# Mutations in a minibinder against the putative lipoprotein VirB7

The binder covers a stretch of β-strands and neighboring loops on the type IV secretion system putative lipoprotein VirB7, from the Chryseobacterium group. This surface mixes aromatic and aliphatic side chains with charged ones.

Target sequence: MKKIIFFLSFLIILASCGSDDDICLNSESTPRLQIRFKNGAGQITRVENLIVDVDYGNGKPKNIITQTNVELVLVPLRIDDNPYTDIYFKTAKDGDSSKVRISYEKKAIYVSPACGFKVNYDDLKADLIKSDPVKNIESNETSLTDEGKINFYLHF

Starting binder, 67 residues in three helices: QEPPFFEEQKKFQEKLKAYLASKGGDEKVIKKFREEFKELMKKNGFKKLSDEDLDEVFDSMLEAIKQ

The predicted pose of the binder on its target:
Amino acid sequence: MKKIIFFLSFLIILASCGSDDDICLNSESTPRLQIRFKNGAGQITRVENLIVDVDYGNGKPKNIITQTNVELVLVPLRIDDNPYTDIYFKTAKDGDSSKVRISYEKKAIYVSPACGFKVNYDDLKADLIKSDPVKNIESNETSLTDEGKINFYLHF
Amino acid sequence: QEPPFFEEQKKFQEKLKAYLASKGGDEKVIKKFREEFKELMKKNGFKKLSDEDLDEVFDSMLEAIKQ
């Protein structure tokens, strides 16, 4: 009787240990803004050379991407009290820089003690403050809760 | 470094956890934690969330910490 109760209690503990929900998965962290590209014909394209800098409010933009043959970029947005994030795009090191202002409403989500807080962004809006090399911005998904959807297309 | 919001929230949660472990449950003390939480959220740019939205976030956090 007592040995059976002890054995059953041990089995319950083992079943609880099988959960992996205690690990903080990347999908449970603050999502990055997904941007893809289109050419002059409106077709999804790769950008031959791309430099992306972001203004995080510390006096100078931070380079987050310097790559060739770029299909998409994932851009971390600001988490402080500033209601927008300015992003700069160049297709050549010494070339013109486009300035894109991404504005939004932030929402804080408590995920778990292991993950802490996650920030989601709603009502995403892009303003092309300085054109060239970026010609236009096309809005797609204006809610940012995971990294599974395209938020904007940049037209070159 | 980690953004100030996440650092501040981590410190807040540590204080709340310590209170709850010390036989917490005084509704006046929980109310003080709730108000401190709301101010921290507003300071970090969550100004357009309603008090009801902020209460829901706090209650979710409180429930998760108690588990």

All structures and binding effects here come from computation rather than measurement, and may be mistaken. Every mutation is in the binder, and each design is compared with the baseline, the best design up to that point. Residues numbered above 67 always belong to the target.

## Phe6→Leu

Phe6, in helix 1, lies against target Ile79, Phe117 and Val119. With leucine here, the design outperforms the start in silico and becomes the baseline. Leu6 makes no lasting target contact, but the binder shifts, bringing Gln1 to target Thr30 and Pro4 to target Phe117 while Pro3 and Phe5 leave Ile79. The benefit may come from this repositioning.

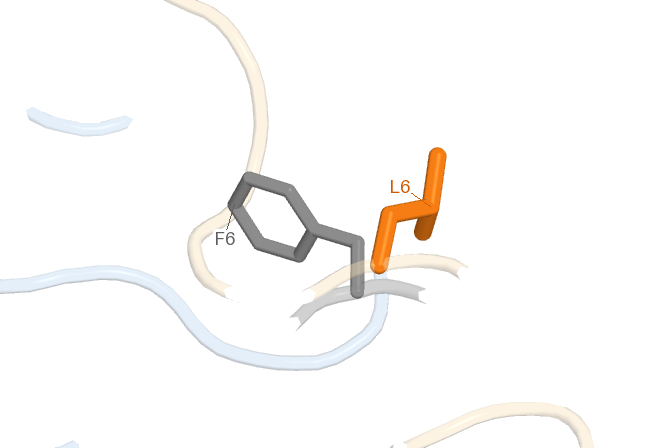
Phe6→Leu, with the old binder laid onto the new pose, the old side chain gray and the new orange; target residues, otherwise blue, are too distant to be drawn. These views use one predicted model apiece and draw its polar contacts as dashes; the description keeps to bonds found in a majority of the models.

## Gln9→Tyr and Gly45→Ile

Gln9, in helix 1, touches target Gly116 and Phe117 and hydrogen-bonds to the latter's backbone. The backbone of loop residue Gly45 bonds to target Lys106. The calculation strongly disfavors the double mutation, and the baseline stands. The binder can no longer be placed reliably. Tyrosine may crowd the interface or isoleucine may strain the loop, but the effects cannot be separated.

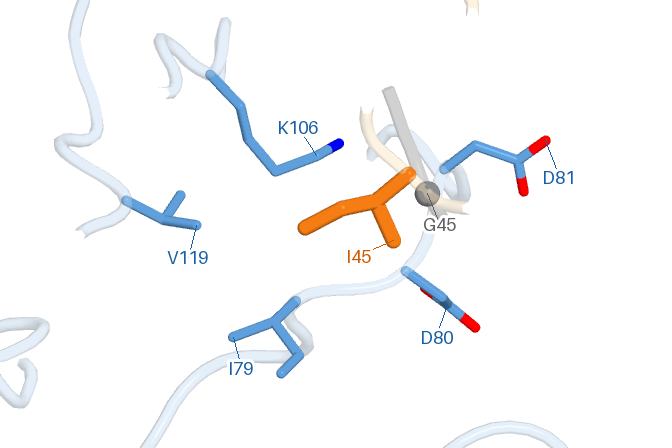
Gly45→Ile, with target Ile79, Asp80, Asp81, Lys106 and Val119.

## Leu49→Gln

Leu49, in the loop between helices 2 and 3, only grazes target Lys106 and Ala108. Glutamine leaves the score about level and is not adopted. Gln49 rests against Lys107 and hydrogen-bonds to the Ala108 backbone, while the binder shifts and exchanges contacts near its N-terminus. These gains and losses may cancel.

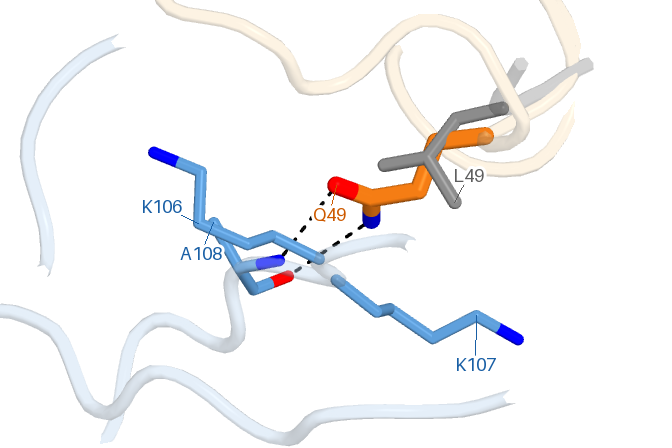
Leu49→Gln, with the old binder laid onto the new pose, beside target Lys106, Lys107 and Ala108.

## Gln9→Gly

This mutation removes the helix 1 side chain that meets target Gly116 and bonds to the Phe117 backbone. The predicted effect is positive, and Gly9 is carried forward. Glycine only brushes Phe117, but binder Leu6 now reaches that ring as Pro4 and Met41 leave it. Pro3 also regains Ile79, and Phe5 regains Val119. Less bulk plausibly lets the helix settle better, outweighing the lost hydrogen bond.

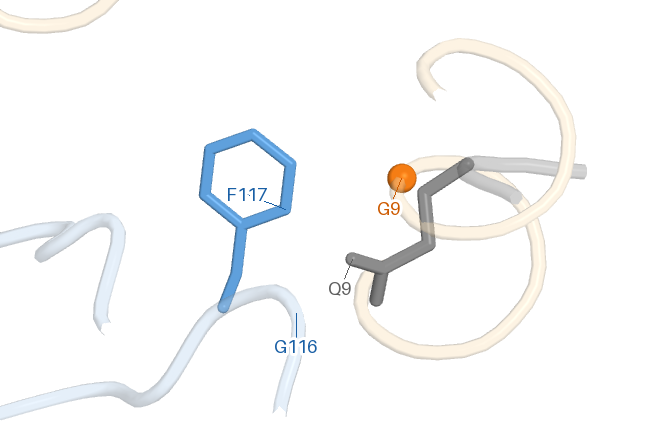
Gln9→Gly, with target Gly116 and Phe117.

## Phe5→Pro and Leu49→Gln

Phe5, at the start of helix 1, contacts target Ile79, Ala108, Phe117 and Val119, while Leu49 skims Lys107. The design is superior by the score, and both mutations enter the baseline. Pro5 keeps only Ile79, and Gln49 again meets Lys107 and the Ala108 backbone. Binder Leu6 gains Lys118 and Val119, and Phe46 also reaches Val119.

Proline suits a helix's first turn and may make room for these neighbors. Gln49 alone is neutral on an earlier baseline, which points to the proline or to the combination.

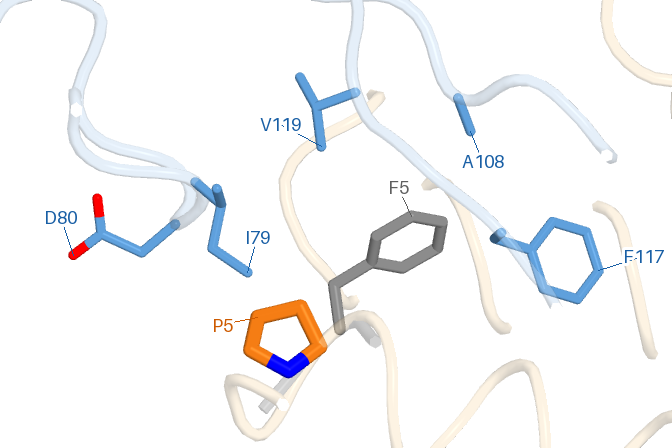
Phe5→Pro, with target Ile79, Asp80, Ala108, Phe117 and Val119.

## Met61→Trp

Met61, in helix 3, sits against the rings of target Tyr110 and Phe117. Tryptophan underperforms by a wide margin in silico and is dropped. It touches both rings, but binder Leu6 loses Phe117 and Lys118, and Pro5 loses Ile79. The rigid indole probably wedges helix 1 away from the target.

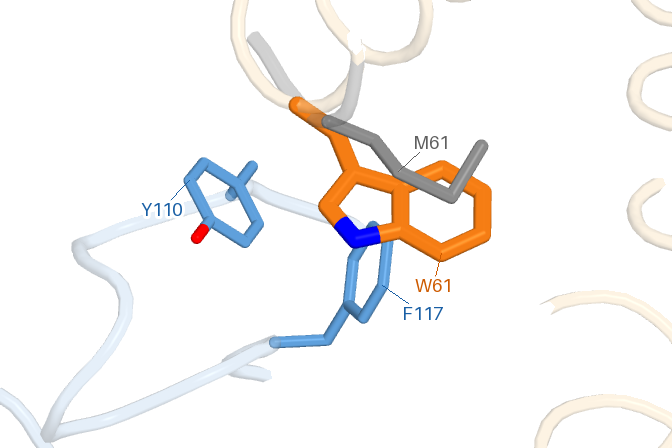
Met61→Trp, with the old binder laid onto the new pose, beside target Tyr110 and Phe117.

## Pro4→Ser and Lys48→Arg

Pro4, just before helix 1, has no stable target contact, while loop residue Lys48 lies along target Glu105 and forms a salt bridge with it. The calculation favors this pair, which joins the baseline. Ser4 lightly touches Ile79, and Arg48 keeps the bridge. Binder Asp53 gains a salt bridge to Lys107, and the Phe46 backbone bonds to Asp81. A better-seated loop may explain the gain, though neither mutation can be credited alone.

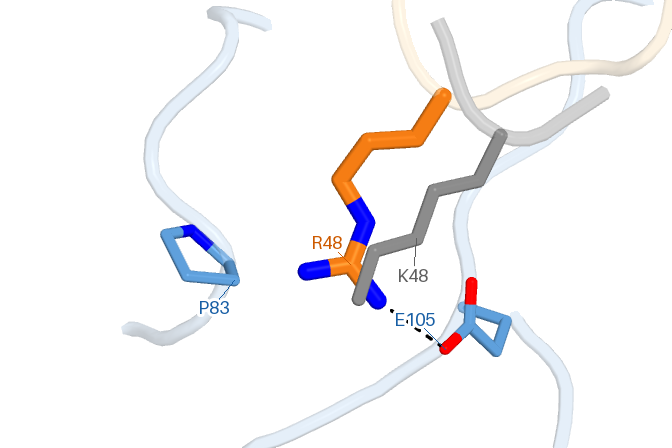
Lys48→Arg, with target Pro83 and Glu105.

## Gln13→Arg and Phe46→Tyr

Gln13, in helix 1, contacts target Tyr110 and Pro113, hydrogen-bonding to the tyrosine and the proline's backbone. Loop residue Phe46 nestles among target Lys106, Lys107, Ala108 and Val119. The predicted effect is strongly negative, and neither mutation is kept. No dependable binding arrangement emerges. Arginine may break the glutamine's bonds, the added hydroxyl may fit poorly, or both.

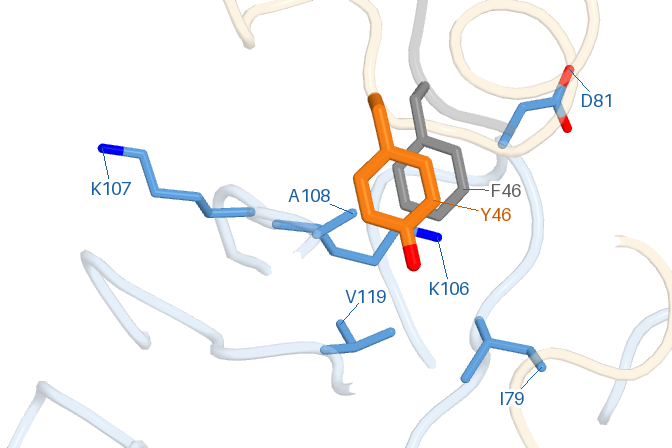
Phe46→Tyr, with target Ile79, Asp81, Lys106, Lys107, Ala108 and Val119.

## Lys10→Met and Phe46→Tyr

Lys10, in helix 1, hydrogen-bonds to the backbone of target Ala114, and Phe46 occupies the patch between Lys106 and Val119. This design is far inferior by the score, so the baseline holds. Met10 trades the bond for contact with Gly116 and Phe117, Tyr46 lacks the Val119 contact, and binder Met61 loses Phe117. Either mutation could be disturbing the hydrophobic packing.

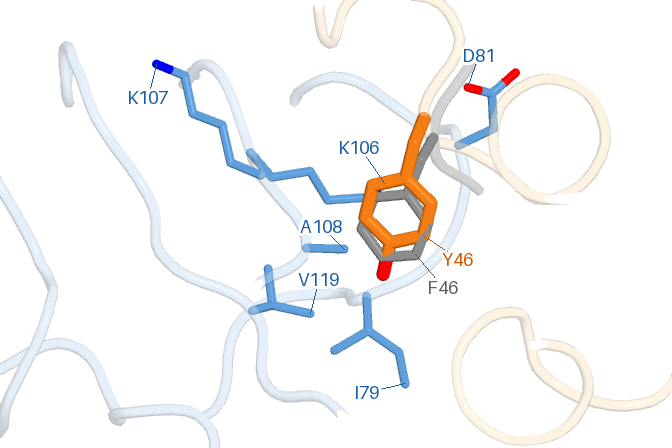
Phe46→Tyr, shown among target Ile79, Asp81, Lys106, Lys107, Ala108 and Val119.

## Leu6→Trp

In the baseline, Leu6 fits against target Phe117, Lys118 and Val119. Tryptophan is heavily disfavored by the calculation, and leucine stays. Trp6 retains only Phe117, and the bond from the binder's Phe46 backbone to Asp81 disappears. Since phenylalanine also trails leucine, this position seems to accommodate aromatic bulk poorly.

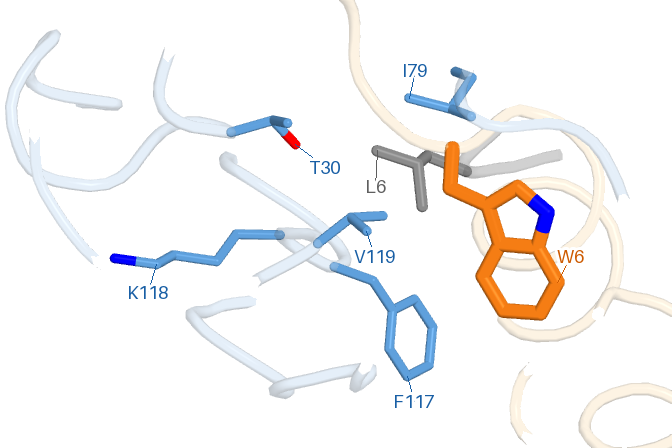
Leu6→Trp, with target Thr30, Ile79, Phe117, Lys118 and Val119.

## Val57→Asp

Val57, in helix 3, presses on target Phe117. The aspartate design underperforms severely in silico and is set aside. Its position on the target is uncertain. A likely reason is the cost of stripping water from a carboxylate to bury it beside an aromatic ring.

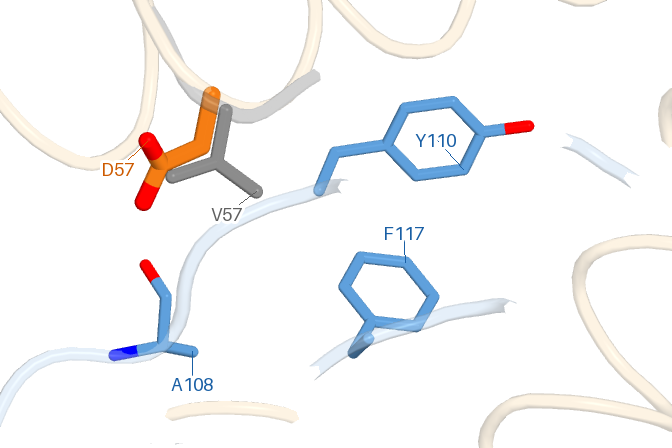
Val57→Asp, with the variant laid onto the earlier design's pose, beside target Ala108, Tyr110 and Phe117.

## Met61→Leu

Here leucine replaces the methionine that spans target Tyr110 and Phe117. The result is inferior by the score, and Met61 remains. Leu61 touches Tyr110 but misses Phe117, and binder Phe46 loses its bond to Asp81. Together with the tryptophan result, this suggests a need for methionine's slender, flexible reach.

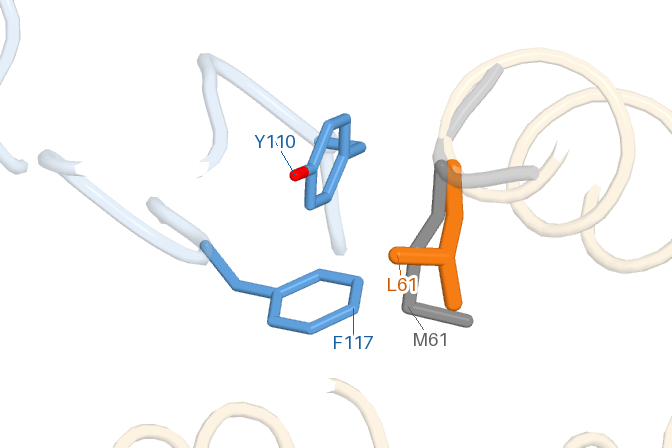
Met61→Leu, with target Tyr110 and Phe117.

## Phe46→His

The Phe46 ring contacts target Lys106, Lys107, Ala108 and Val119, and its backbone bonds to Asp81. Histidine has a large negative predicted effect and is not retained. It keeps those ring contacts and bonds to the Ala108 backbone, but the Asp81 bond is gone. Binder Gly45 also loses its bond to Lys106, Lys47 its packing against Asp81, and Leu6 its contact with Val119. A smaller, polar ring probably anchors the loop less well on this nonpolar patch.

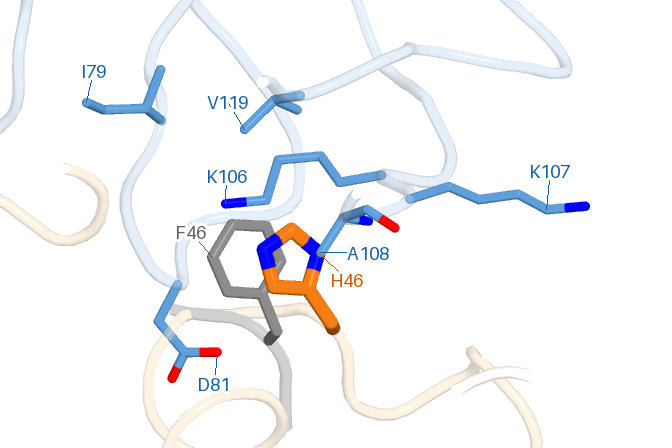
Phe46→His, with target Ile79, Asp81, Lys106, Lys107, Ala108 and Val119.

## Met41→Val

Met41, in helix 2, makes only glancing contact with target Ala108. The calculation disfavors valine, leaving the baseline unchanged. Val41 is just as marginal, so direct contact does not explain the result. Binder Gly45 and Phe46 lose their backbone bonds to the target, although Asn44 gains one. The short, β-branched side chain may support the adjoining loop less well.

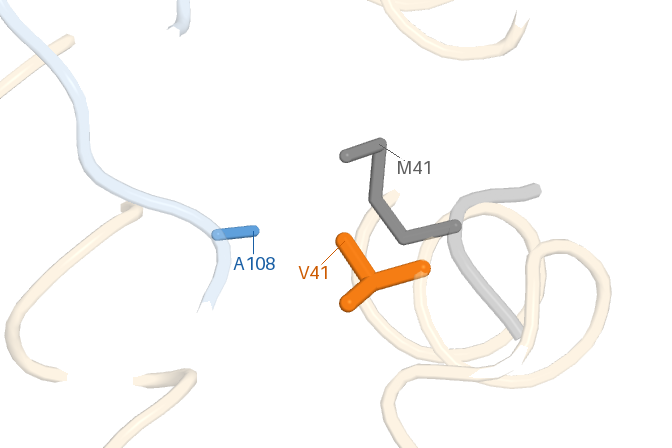
Met41→Val, with target Ala108.

## Lys42→Ala and Phe46→Asp

Lys42, in helix 2, lies at the edge of contact with target Asp81, while Phe46 covers Ala108 and its neighbors. By the score, the pair is far inferior, and it is discarded. The prediction yields no trustworthy placement. Putting a charge where the ring sits, near the acidic Asp81, is a plausible cause, but the loss of Lys42 may contribute.

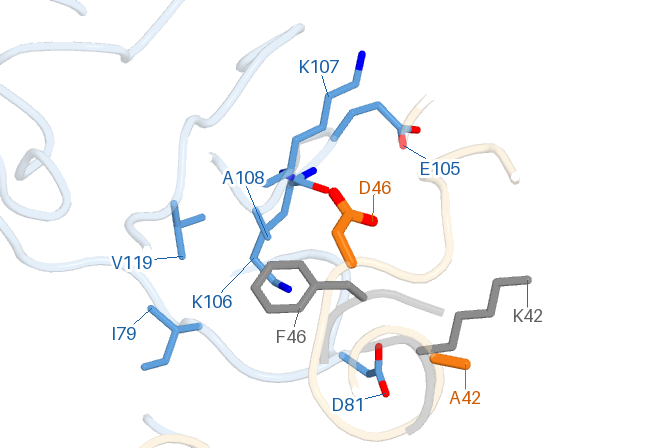
Phe46→Asp and Lys42→Ala, with the variant laid onto the earlier design's pose, near target residues including Asp81, Lys106, Ala108 and Val119.

## Lys43→Tyr and Phe46→Tyr

Lys43, late in helix 2, just reaches target Asp81, and Phe46 rests on the strands. The design underperforms greatly in silico, and neither change is carried forward. Tyr43 has no persistent target contact, Tyr46 keeps the ring's partners without the backbone bond to Asp81, and binder Lys47 gains a salt bridge to Asp81. These modest changes hardly explain so large a drop. Every design with Tyr46 fares poorly, which casts suspicion on the hydroxyl, although none isolates it.

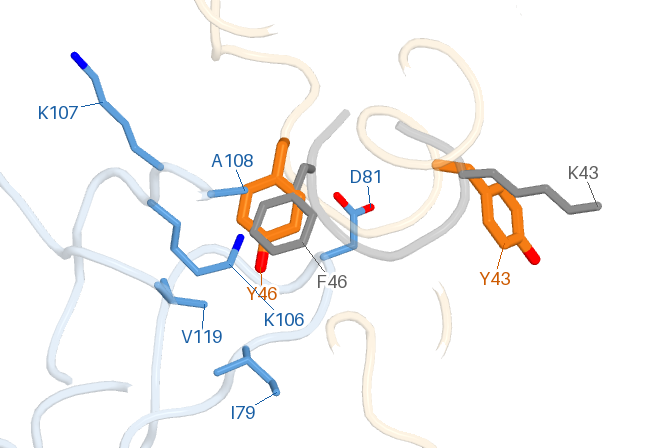
Phe46→Tyr and Lys43→Tyr, with target Ile79, Asp81, Lys106, Lys107, Ala108 and Val119.

## Gln13→Met and Arg48→Lys

Gln13 hydrogen-bonds to target Tyr110 and the Pro113 backbone, and Arg48 pairs with Glu105. A strongly negative predicted effect leaves the baseline in place. Met13 touches the same residues without bonding to them. Lys48 keeps the salt bridge, but binder Gly45, Phe46 and Lys47 lose contacts with Lys106 or Asp81. Lost hydrogen bonds at either site could account for the decline.

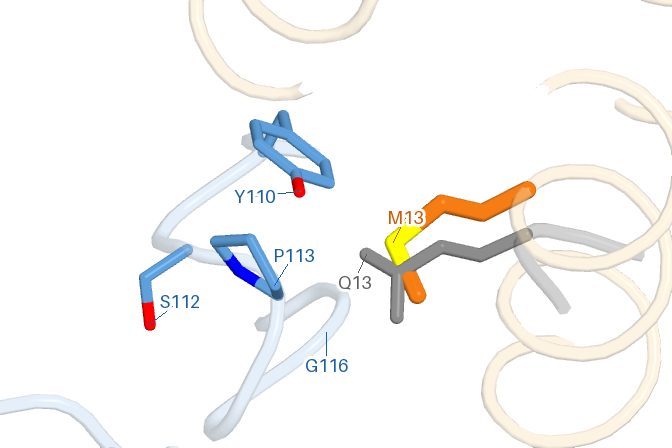
Gln13→Met, with target Tyr110, Ser112, Pro113 and Gly116.

## Val57→Ser

Serine replaces the helix 3 valine that touches target Phe117. The calculation rates the two about equally, and Val57 stays. Ser57 gives up the ring contact and hydrogen-bonds to the Ala108 backbone, while binder Asp53 adds packing against Lys107. Unlike aspartate, a small neutral group can apparently repay the lost contact with a hydrogen bond.

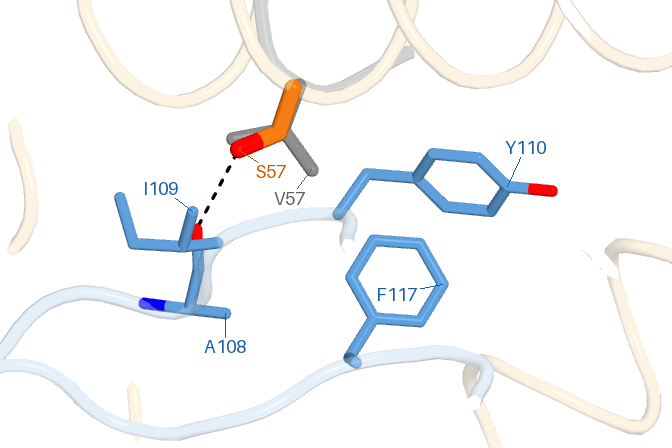
Val57→Ser, with target Ala108, Ile109, Tyr110 and Phe117.

## The resulting design and what the target favors

The best design carries Pro4→Ser, Phe5→Pro, Phe6→Leu, Gln9→Gly, Lys48→Arg and Leu49→Gln. It is far superior to the start by the score, and its interface is predicted with confidence.

Final sequence: QEPSPLEEGKKFQEKLKAYLASKGGDEKVIKKFREEFKELMKKNGFKRQSDEDLDEVFDSMLEAIKQ

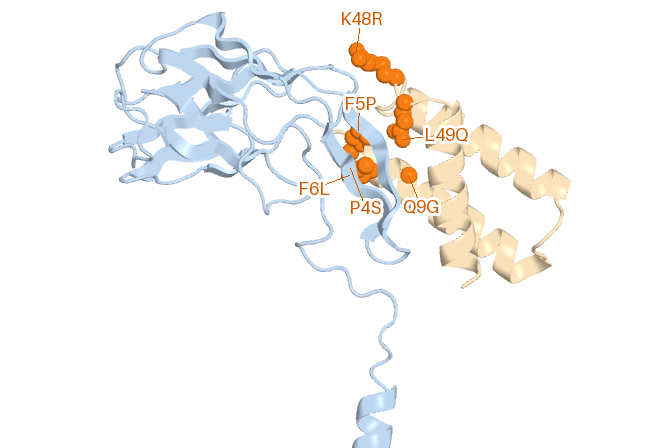
The whole final complex, with the target pale blue, the binder pale orange and the side chains that differ from the start as orange spheres.

The predictions favor a binder that surrounds target Phe117 and Tyr110 with closely fitted nonpolar side chains, supplied here by Leu6, Phe37, Val57, Met61 and Ala64. Fit appears to matter more than size: leucine is preferred to aromatic rings at position 6, glycine to glutamine at 9, and methionine to leucine or tryptophan at 61. Position 57 accepts valine or serine.

The other predicted anchor is binder Phe46, a nonpolar ring set against target Lys106, Lys107, Ala108 and Val119, in a loop that Met41 may support. Around it, the Gly45 to Lys47 backbone bonds to Lys106 and Asp81, Gln49 bonds to the Ala108 backbone, and Arg48 and Asp53 pair with Glu105 and Lys107. On helix 1, Lys10 and Gln13 add hydrogen bonds, although the case for these polar residues rests largely on paired mutations.

The calculations argue against tryptophan at binder positions 6 and 61, valine at 41, negative charge at 57 and polar replacements for Phe46, even one that offers a new hydrogen bond.